# Fitting a minibinder to an edge strand of PorC

A methionine stood at the middle of this site, on a β-strand whose backbone was available for pairing, with a helix and a proline-containing loop nearby. The target was the pyruvate synthase subunit PorC from Planctomycetota, possibly a single domain of it, and the binder was an 88-residue miniprotein.

Target sequence: MQTTETKIAIAGFGGQGIVLAGNILARAAVLEKKNVTGMVSYGVEMRGGTANATIVISDDEIASPVVERPDAAMLLNQPSVDRFVPAIEPGGVAIINGSLASCKLDRDDLDVCCLPAGELARSLGNIRVANITALGAFVAMTEVVKMSNVVRAIEDLFGSKKPQLLAINDKALEAGAKAAAKNKA

Starting binder: MKKLEKFLKDLKEELRKKENAEEIIIELYEKNGEKVVIDPKGSPEKLKRNAEIVEKNIKEIKDPEFREKVKKVVEVVREVVEEWKKKQ

The two are predicted to dock like this:
Amino acid sequence: MQTTETKIAIAGFGGQGIVLAGNILARAAVLEKKNVTGMVSYGVEMRGGTANATIVISDDEIASPVVERPDAAMLLNQPSVDRFVPAIEPGGVAIINGSLASCKLDRDDLDVCCLPAGELARSLGNIRVANITALGAFVAMTEVVKMSNVVRAIEDLFGSKKPQLLAINDKALEAGAKAAAKNKA
Amino acid sequence: MKKLEKFLKDLKEELRKKENAEEIIIELYEKNGEKVVIDPKGSPEKLKRNAEIVEKNIKEIKDPEFREKVKKVVEVVREVVEEWKKKQ
Repeated sequence: MQTTETKIAIAGFGGQGIVLAGNILARAAVLEKKNVTGMVSYGVEMRGGTANATIVISDDEIASPVVERPDAAMLLNQPSVDRFVPAIEPGGVAIINGSLASCKLDRDDLDVCCLPAGELARSLGNIRVANITALGAFVAMTEVVKMSNVVRAIEDLFGSKKPQLLAINDKALEAGAKAAAKNKA
Repeated sequence: MKKLEKFLKDLKEELRKKENAEEIIIELYEKNGEKVVIDPKGSPEKLKRNAEIVEKNIKEIKDPEFREKVKKVVEVVREVVEEWKKKQ
């Protein structure tokens, strides 16, 4: 039982690309020969209309598909922050979309990146890559997968159909990673 | 073996907490690239149908350990769906 499972929560409104961000991350982990289990939840009684994707990544056999206390979370709106921040493991990581949520938390033990994901995406010319900017910050802070494999995962998922979108996704990842580096520096 | 039993137990309990399991999509990844998705598409009957489709195609799964895991996940899904039918 030496291998540690990394438990991840990605949450936001429907349409913010929660599932896509999770699939990119899962694909990147498989490129590194890691085990992955994912679960997507659209609960009828989701508070504020949130959706979430939970992902478990491990170098070894995964002991549970259930993420009750994530090690790291990517939270794209206020209802997701309200729901998931209390559940994050002590000393865990939170990427918060400051465009749609308050980054003022009732916890002082988390490693927090307050990312203006909407503004960053807009400056790149496409608001729809806000989830990818958040993903870039997430990968930079957690290093759960290598950024190069996130790039390859995006190419694998979209490259043949929408090659023009690869450049903006790369720029979105970079913008997110730079924002995360400022918080650590 | 022990980890798989815990995995299935935790999955079963999580599915039971959702009175309507069509609100959960289960994604299983094998480290060499095989992927199986159990997607209920919003109803208990669709969850059962999706699990049955996966079961019919299970021999196409190359990795034997992953194949066994998928078989057991499908069994858990079926069990929970039958429980919901009795509660309906």

All structures and outcomes here came from computation, so better and worse refer to predicted interfaces and not to measured affinities.

At the start, the binder's first strand paired with the target's, making backbone hydrogen bonds to Val36, Gly38, Val40 and Tyr42. Its first helix lay over the target's Met39 and the loop from Glu61 to Val66. Each step edited the best design so far, called the template.

## 1. L11K

Binder Leu11, in the first helix, rested against target Met39 and Pro65. The predicted effect of L11K was strongly unfavorable for binding.

The variant could not be placed on the target with any confidence. Methionine and proline offer a greasy surface with nothing to compensate a charge, so burying a lysine there was probably too costly.

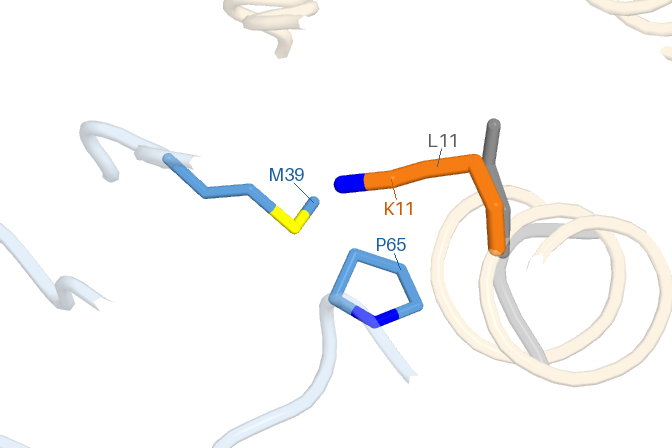
L11K laid onto the earlier design's pose beside target Met39 and Pro65, with the old side chain gray, the new one orange and target residues blue. Only one of the repeated predictions is pictured each time, with dashes for its possible hydrogen bonds; a bond that most other predictions lack is treated as absent in the text.

## 2. P40G+N57E

Neither Pro40, in the binder's second strand, nor Asn57, in its second helix, kept up any contact with the target. For the P40G+N57E variant, the interface was predicted to bind better, and it became the template.

The new residues also stayed clear of the target, but binder Leu28 now met target Thr37, and binder Lys31 made a backbone hydrogen bond to target Asn35. The binder's sheet may have settled differently, though neither edit could be credited alone.

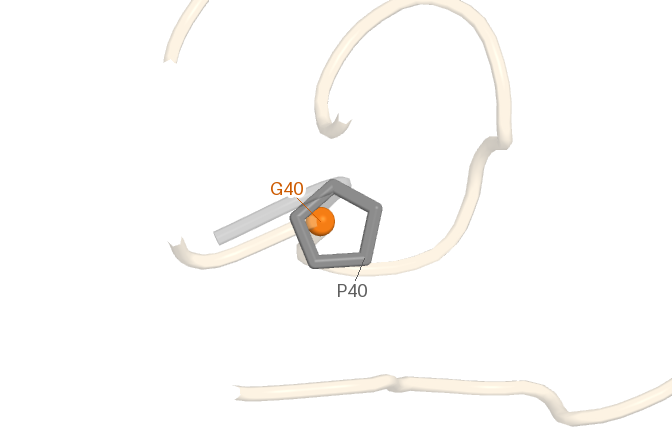
The P40G position, with no target residue near enough to draw.

## 3. K18Y

Binder Lys18, in the first helix, lay against target Ser41, hydrogen-bonded to it and formed a salt bridge with Glu45. No appreciable effect on affinity was expected from K18Y, and the template stayed.

The tyrosine lay across target Met39, Ser41 and Val44. Added nonpolar contact seems to have roughly repaid the lost polar interactions.

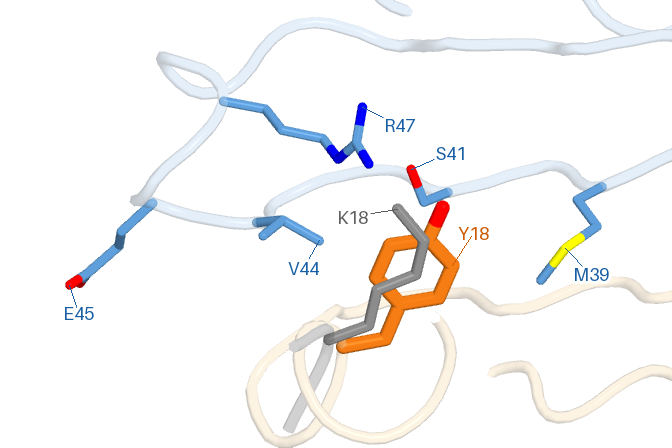
K18Y with target Met39, Ser41, Val44, Glu45 and Arg47.

## 4. Y29L

Binder Tyr29, in the first strand, leaned on target Ala26, Val30 and Val36 and paired with the Val36 backbone. One would expect the Y29L variant to bind more weakly than the template, and it was dropped.

Leucine kept all those partners, and binder Lys31 even gained a hydrogen bond to the backbone of target Asp59, so the contacts did not explain the loss. Perhaps a broad, flat ring covered this patch better.

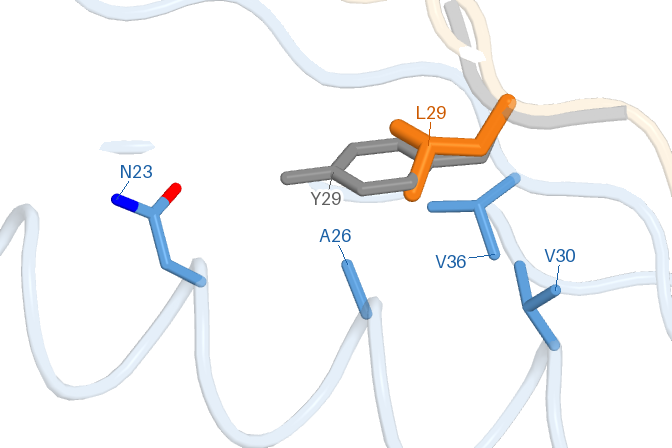
Y29L with target Asn23, Ala26, Val30 and Val36.

## 5. K6R

Lys6, in the binder's first helix, only grazed target Ala63 and Ser64. Grafting K6R onto the template left its predicted grip essentially unchanged, so lysine stayed.

Arginine brushed the same residues just as lightly, as one might expect of a charge-preserving swap at the rim.

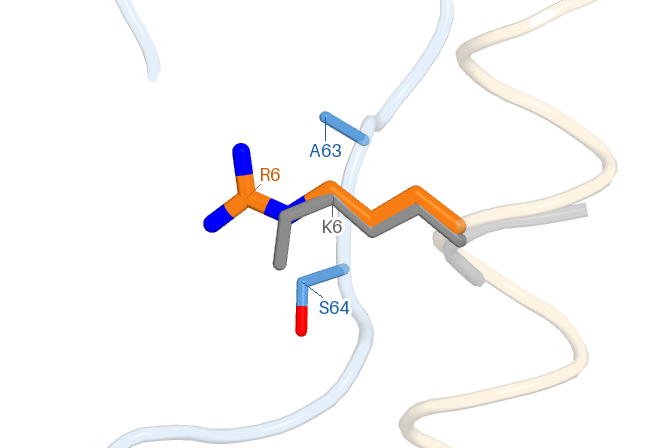
K6R beside target Ala63 and Ser64.

## 6. E30K

Binder Glu30, in the first strand, made glancing contact with target Val30 and Asn35. The computed effect of E30K was favorable for binding, and the edit was carried forward.

The lysine formed a salt bridge with target Glu61, and binder Lys31 hydrogen-bonded to the backbone of target Asp59. This target loop carries Asp59, Asp60 and Glu61 in a row, so reversing the charge probably suited it. The gain came despite binder Glu65 now sitting near that same Glu61.

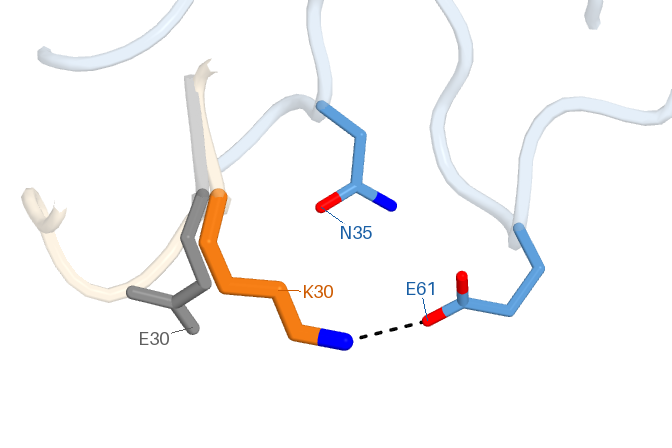
E30K with target Asn35 and Glu61.

## 7. K18Y

K18Y came up again on the new template, where binder Lys18 touched and hydrogen-bonded to target Ser41. The variant was modelled to bind no differently, and it was not kept.

Tyrosine contacted target Met39 and Ser41, while side-chain contact with target Tyr42 passed from binder Glu23 to Glu22. Once more it looked like an even trade.

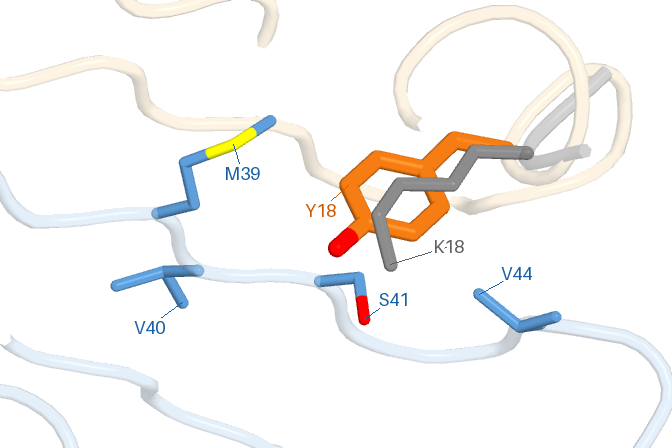
K18Y with target Met39, Val40, Ser41 and Val44.

## 8. D39Y

Asp39, in the binder's second strand, had no lasting contact with the target. The predicted effect of D39Y on affinity was beneficial, and this variant became the template.

The new tyrosine did not engage the target either. Binder Tyr29 gained a hydrogen bond to target Asn23, while binder Lys18 and Ile25 lost packing against target Ser41 and Val40, respectively. The benefit was presumably indirect: tyrosine favors β-structure more than aspartate does and may have steadied the sheet.

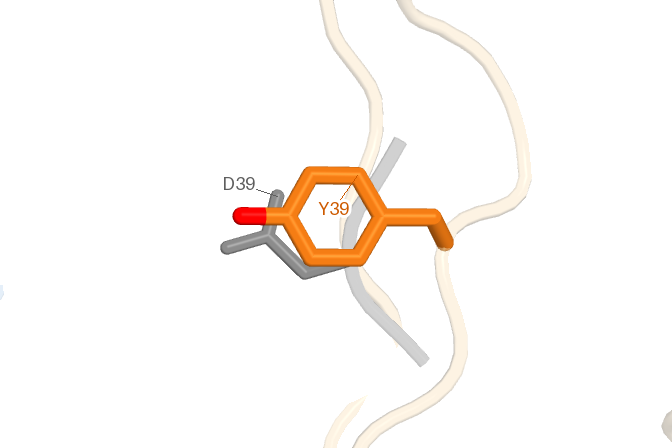
The D39Y position, with no target residue near enough to draw.

## 9. Y29R+G33N

Binder Tyr29 now combined its hydrophobic contacts with the bond to target Asn23, while Gly33, in the binder's second strand, just skimmed target Val30. One would expect the Y29R+G33N variant to bind far more weakly, and it was discarded.

Arginine still reached target Ala26, Val30 and Val36, but lost the Asn23 bond and brought its charge close to target Arg27. The asparagine only brushed Val30, and binder Glu27 lost packing against target Gly38. Charge repulsion and the removal of a glycine were both plausible causes, and this step could not separate them.

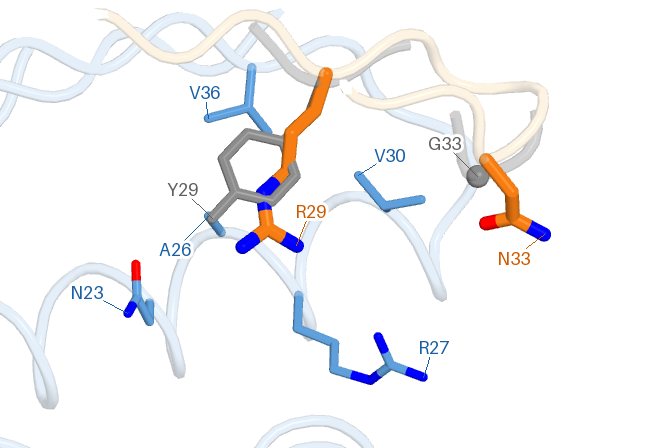
Y29R+G33N with target Asn23, Ala26, Arg27, Val30 and Val36.

## 10. I25L+K31R

Binder Ile25 paired with the backbone of target Val40. Binder Lys31, in a loop, lay along target Lys33, Lys34 and Asn35, with hydrogen bonds involving Asn35 and the Asp59 backbone. Grafting I25L+K31R onto the template left the modelled grip about the same, and neither edit was kept.

Leucine preserved the strand pairing, which uses only main-chain atoms. Arginine retained the lysine's contacts and added a bond to the backbone of target Lys33, to no evident advantage.

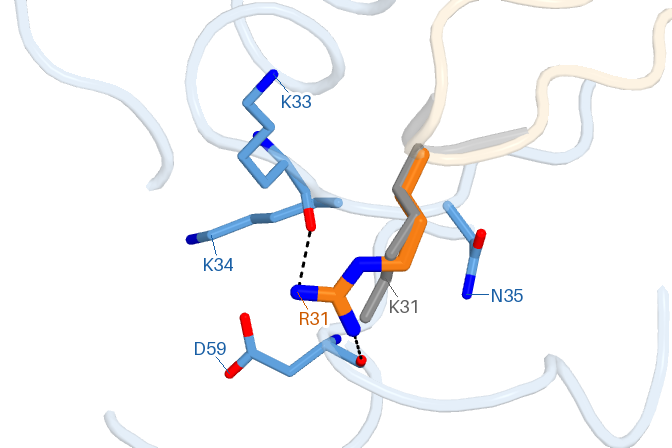
K31R with target Lys33, Lys34, Asn35 and Asp59.

## 11. G33M

This edit changed only binder Gly33, at its faint contact with target Val30. The predicted effect of G33M was strongly unfavorable, and glycine stayed.

Methionine settled against Val30, but binder Tyr29 lost its bond to target Asn23. Glycine just after a loop often adopts backbone angles that other residues resist, and a side chain here might also crowd the target helix. Either would fit step 9 too, where G33N could have contributed.

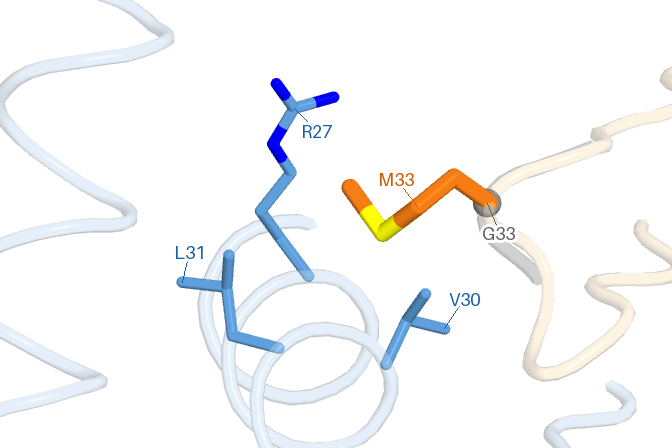
G33M with target Arg27, Val30 and Leu31.

## 12. L11Q+E22D

Binder Leu11 covered target Met39 and Pro65, and binder Glu22, in the first strand, paired with the target's Tyr42 backbone and touched Val44. The L11Q+E22D variant was predicted to bind much worse and was dropped.

Glutamine kept Pro65 but lost Met39, and aspartate kept the pairing but lost Val44. Binder Lys3 also lost packing on target Glu61, and the bond from binder Tyr29 to target Asn23 disappeared. Given step 1, a polar residue at position 11 was the likelier culprit, though it was not isolated here.

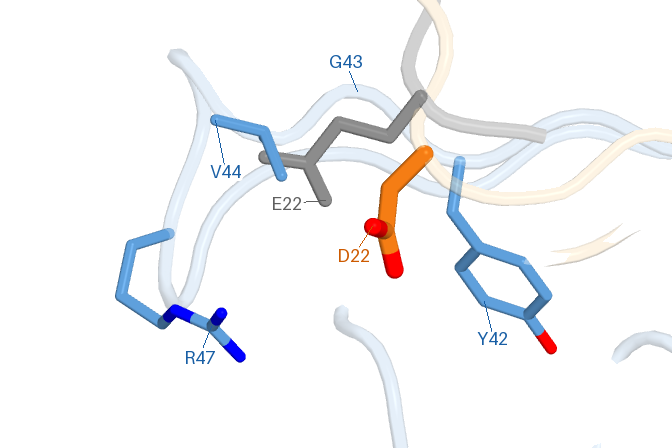
E22D with target Tyr42, Gly43, Val44 and Arg47.

## 13. K31R

Binder Lys31, lying along target Lys33 to Asn35 and reaching Asp59, was now changed by itself. Little effect on affinity was expected from K31R, and the template stood.

Arginine again added a bond to the target's Lys33 backbone, so either long, basic side chain seemed to serve. Binder Tyr29 lost its bond to target Asn23 here too, suggesting that this loss alone did not account for the large drops in other steps.

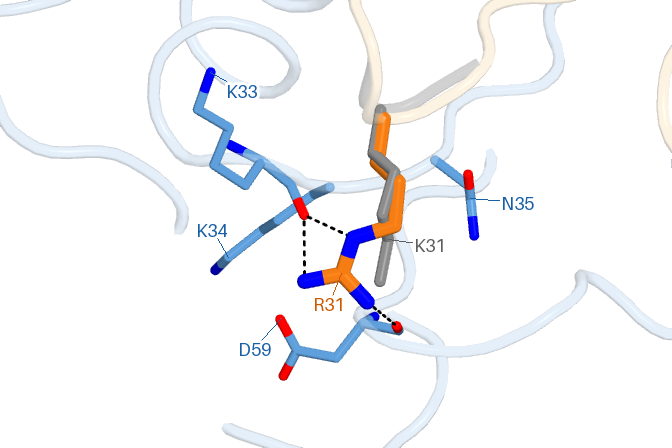
K31R with target Lys33, Lys34, Asn35 and Asp59.

## 14. E23D

Binder Glu23, in the first strand, rested on target Tyr42 and paired with its backbone. One would expect the E23D variant to bind about as tightly as the template, which was retained.

Aspartate kept both interactions, so the extra length of glutamate was apparently unnecessary.

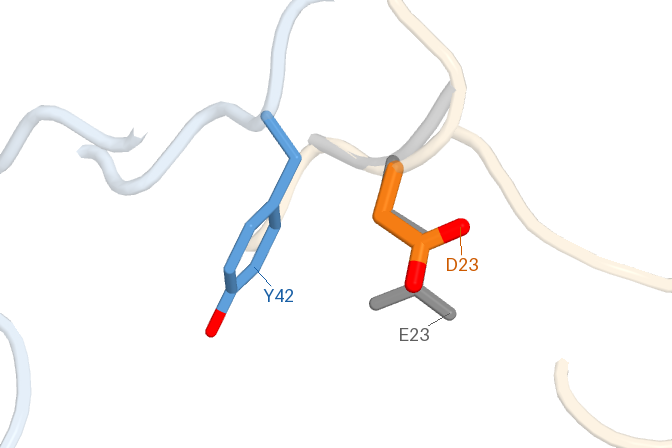
E23D beside target Tyr42.

## 15. E22S

Binder Glu22 bonded to the backbone of target Tyr42 and leaned on Val44. Grafting E22S onto the template left its computed grip much as it was, and the edit was not adopted.

Serine held the backbone bond and gave up Val44. That side-chain contact therefore looked dispensable, which pointed further toward L11Q in step 12.

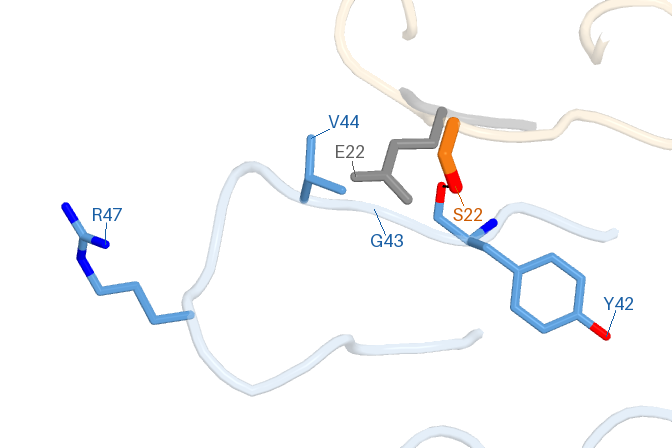
E22S with target Tyr42, Gly43, Val44 and Arg47.

## 16. F7V+K69I

Binder Phe7, in the first helix, spanned target Thr37 and Ile62 through Pro65, with a backbone bond to Ala63. Lys69, in the binder's third helix, lightly touched target Thr37, Glu61 and Ile62. The predicted effect of F7V+K69I was unfavorable, and the pair was dropped.

Valine lost Thr37, Pro65 and the backbone bond, while isoleucine pressed against Glu61 and Ile62. Binder Lys3 traded target Glu61 for salt bridges with Glu5 and Asp60, and binder Asp10 lost its hydrogen bond to target Ser64. The helix may have shifted without its large ring, but K69I could share the blame.

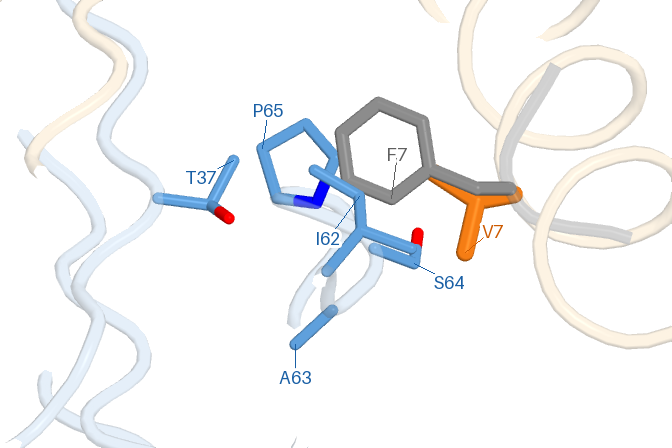
F7V with target Thr37, Ile62, Ala63, Ser64 and Pro65.

## 17. Y29S+E65A

Binder Tyr29 covered target Ala26, Val30 and Val36 and bonded to Asn23, while Glu65, in the binder's third helix, sat near the like-charged target Glu61. The Y29S+E65A variant was modelled to bind far worse and was set aside.

Serine kept only its contacts with Val36, and alanine had no steady partner. Removing a repulsion should, if anything, help, so uncovering the hydrophobic patch was the more plausible cause, although neither edit was tested alone.

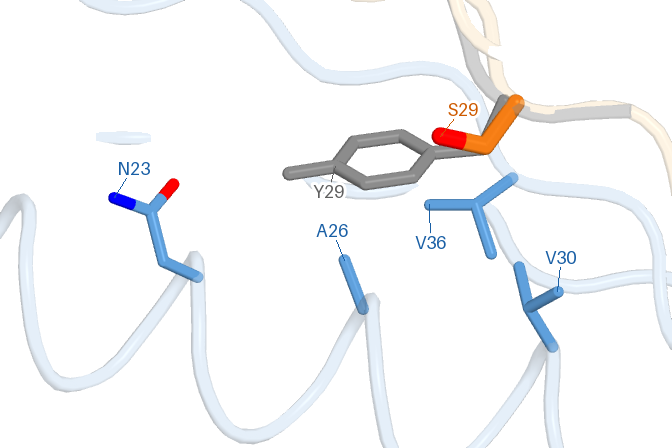
Y29S with target Asn23, Ala26, Val30 and Val36.

## 18. E14L

Binder Glu14, in the first helix, lay against target Met39 and Val66. The predicted effect of E14L on affinity was detrimental, so glutamate stayed.

Leucine kept both partners and added target Pro65, and binder Ile26 now reached Met39. However, binder Glu23 lost packing against target Tyr42, and binder Tyr29 lost its bond to target Asn23. The branched side chain may have nudged the pose, but the contacts gave no clear explanation.

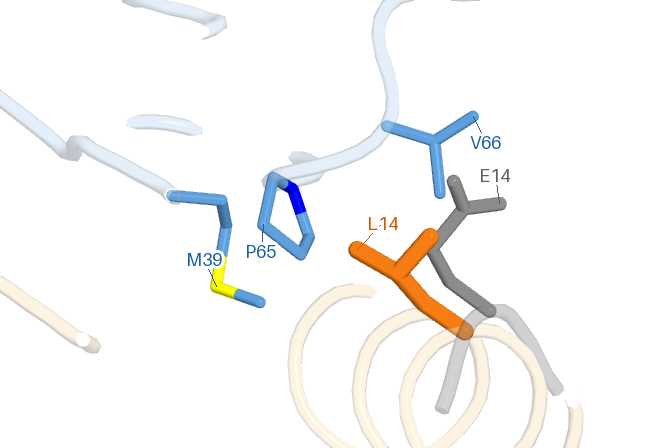
E14L with target Met39, Pro65 and Val66.

## The resulting design

The best design overall was the template from step 8, carrying E30K+D39Y+P40G+N57E. Its interface was modelled with confidence and was predicted to bind far better than the starting one.

Final binder: MKKLEKFLKDLKEELRKKENAEEIIIELYKKNGEKVVIYGKGSPEKLKRNAEIVEKEIKEIKDPEFREKVKKVVEVVREVVEEWKKKQ

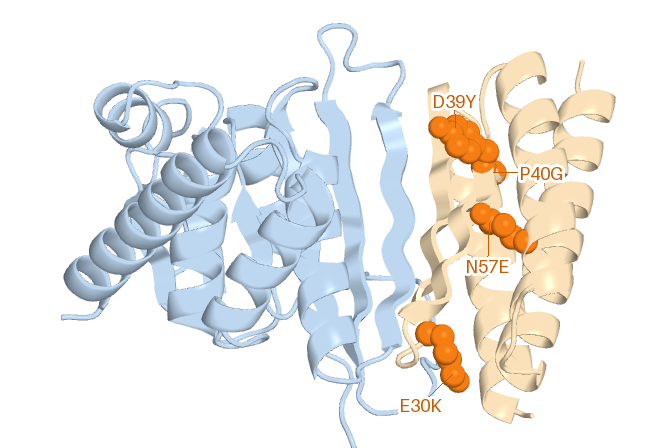
The whole final complex, with the target pale blue, the binder pale orange and the side chains that differ from the start as orange spheres.

## What this target wants

The predictions favored a binder strand paired along target Val36 to Tyr42, with hydrophobic anchors on either side. Binder position 11 wanted a nonpolar residue such as leucine over target Met39 and Pro65. Position 29 did best with tyrosine over target Ala26, Val30 and Val36, and even leucine fell short. A large ring at position 7, against the target's Ile62 to Pro65, also looked worth keeping, though that evidence came from a paired edit.

At the rim, they favored lysine at binder position 30, facing target Glu61, and glycine at 33. Changes away from the interface mattered too: tyrosine at 39 helped, as did Gly40 and Glu57 together. Binder positions 6, 18, 22, 23, 25 and 31 tolerated substitutions without predicted gain.

The models argued against polar or charged residues at binder position 11, small or positive ones at 29, and any replacement tried for Gly33. They also warned against adding hydrophobic contact for its own sake, since Leu14 and Met33 each touched more of the target yet weakened predicted binding.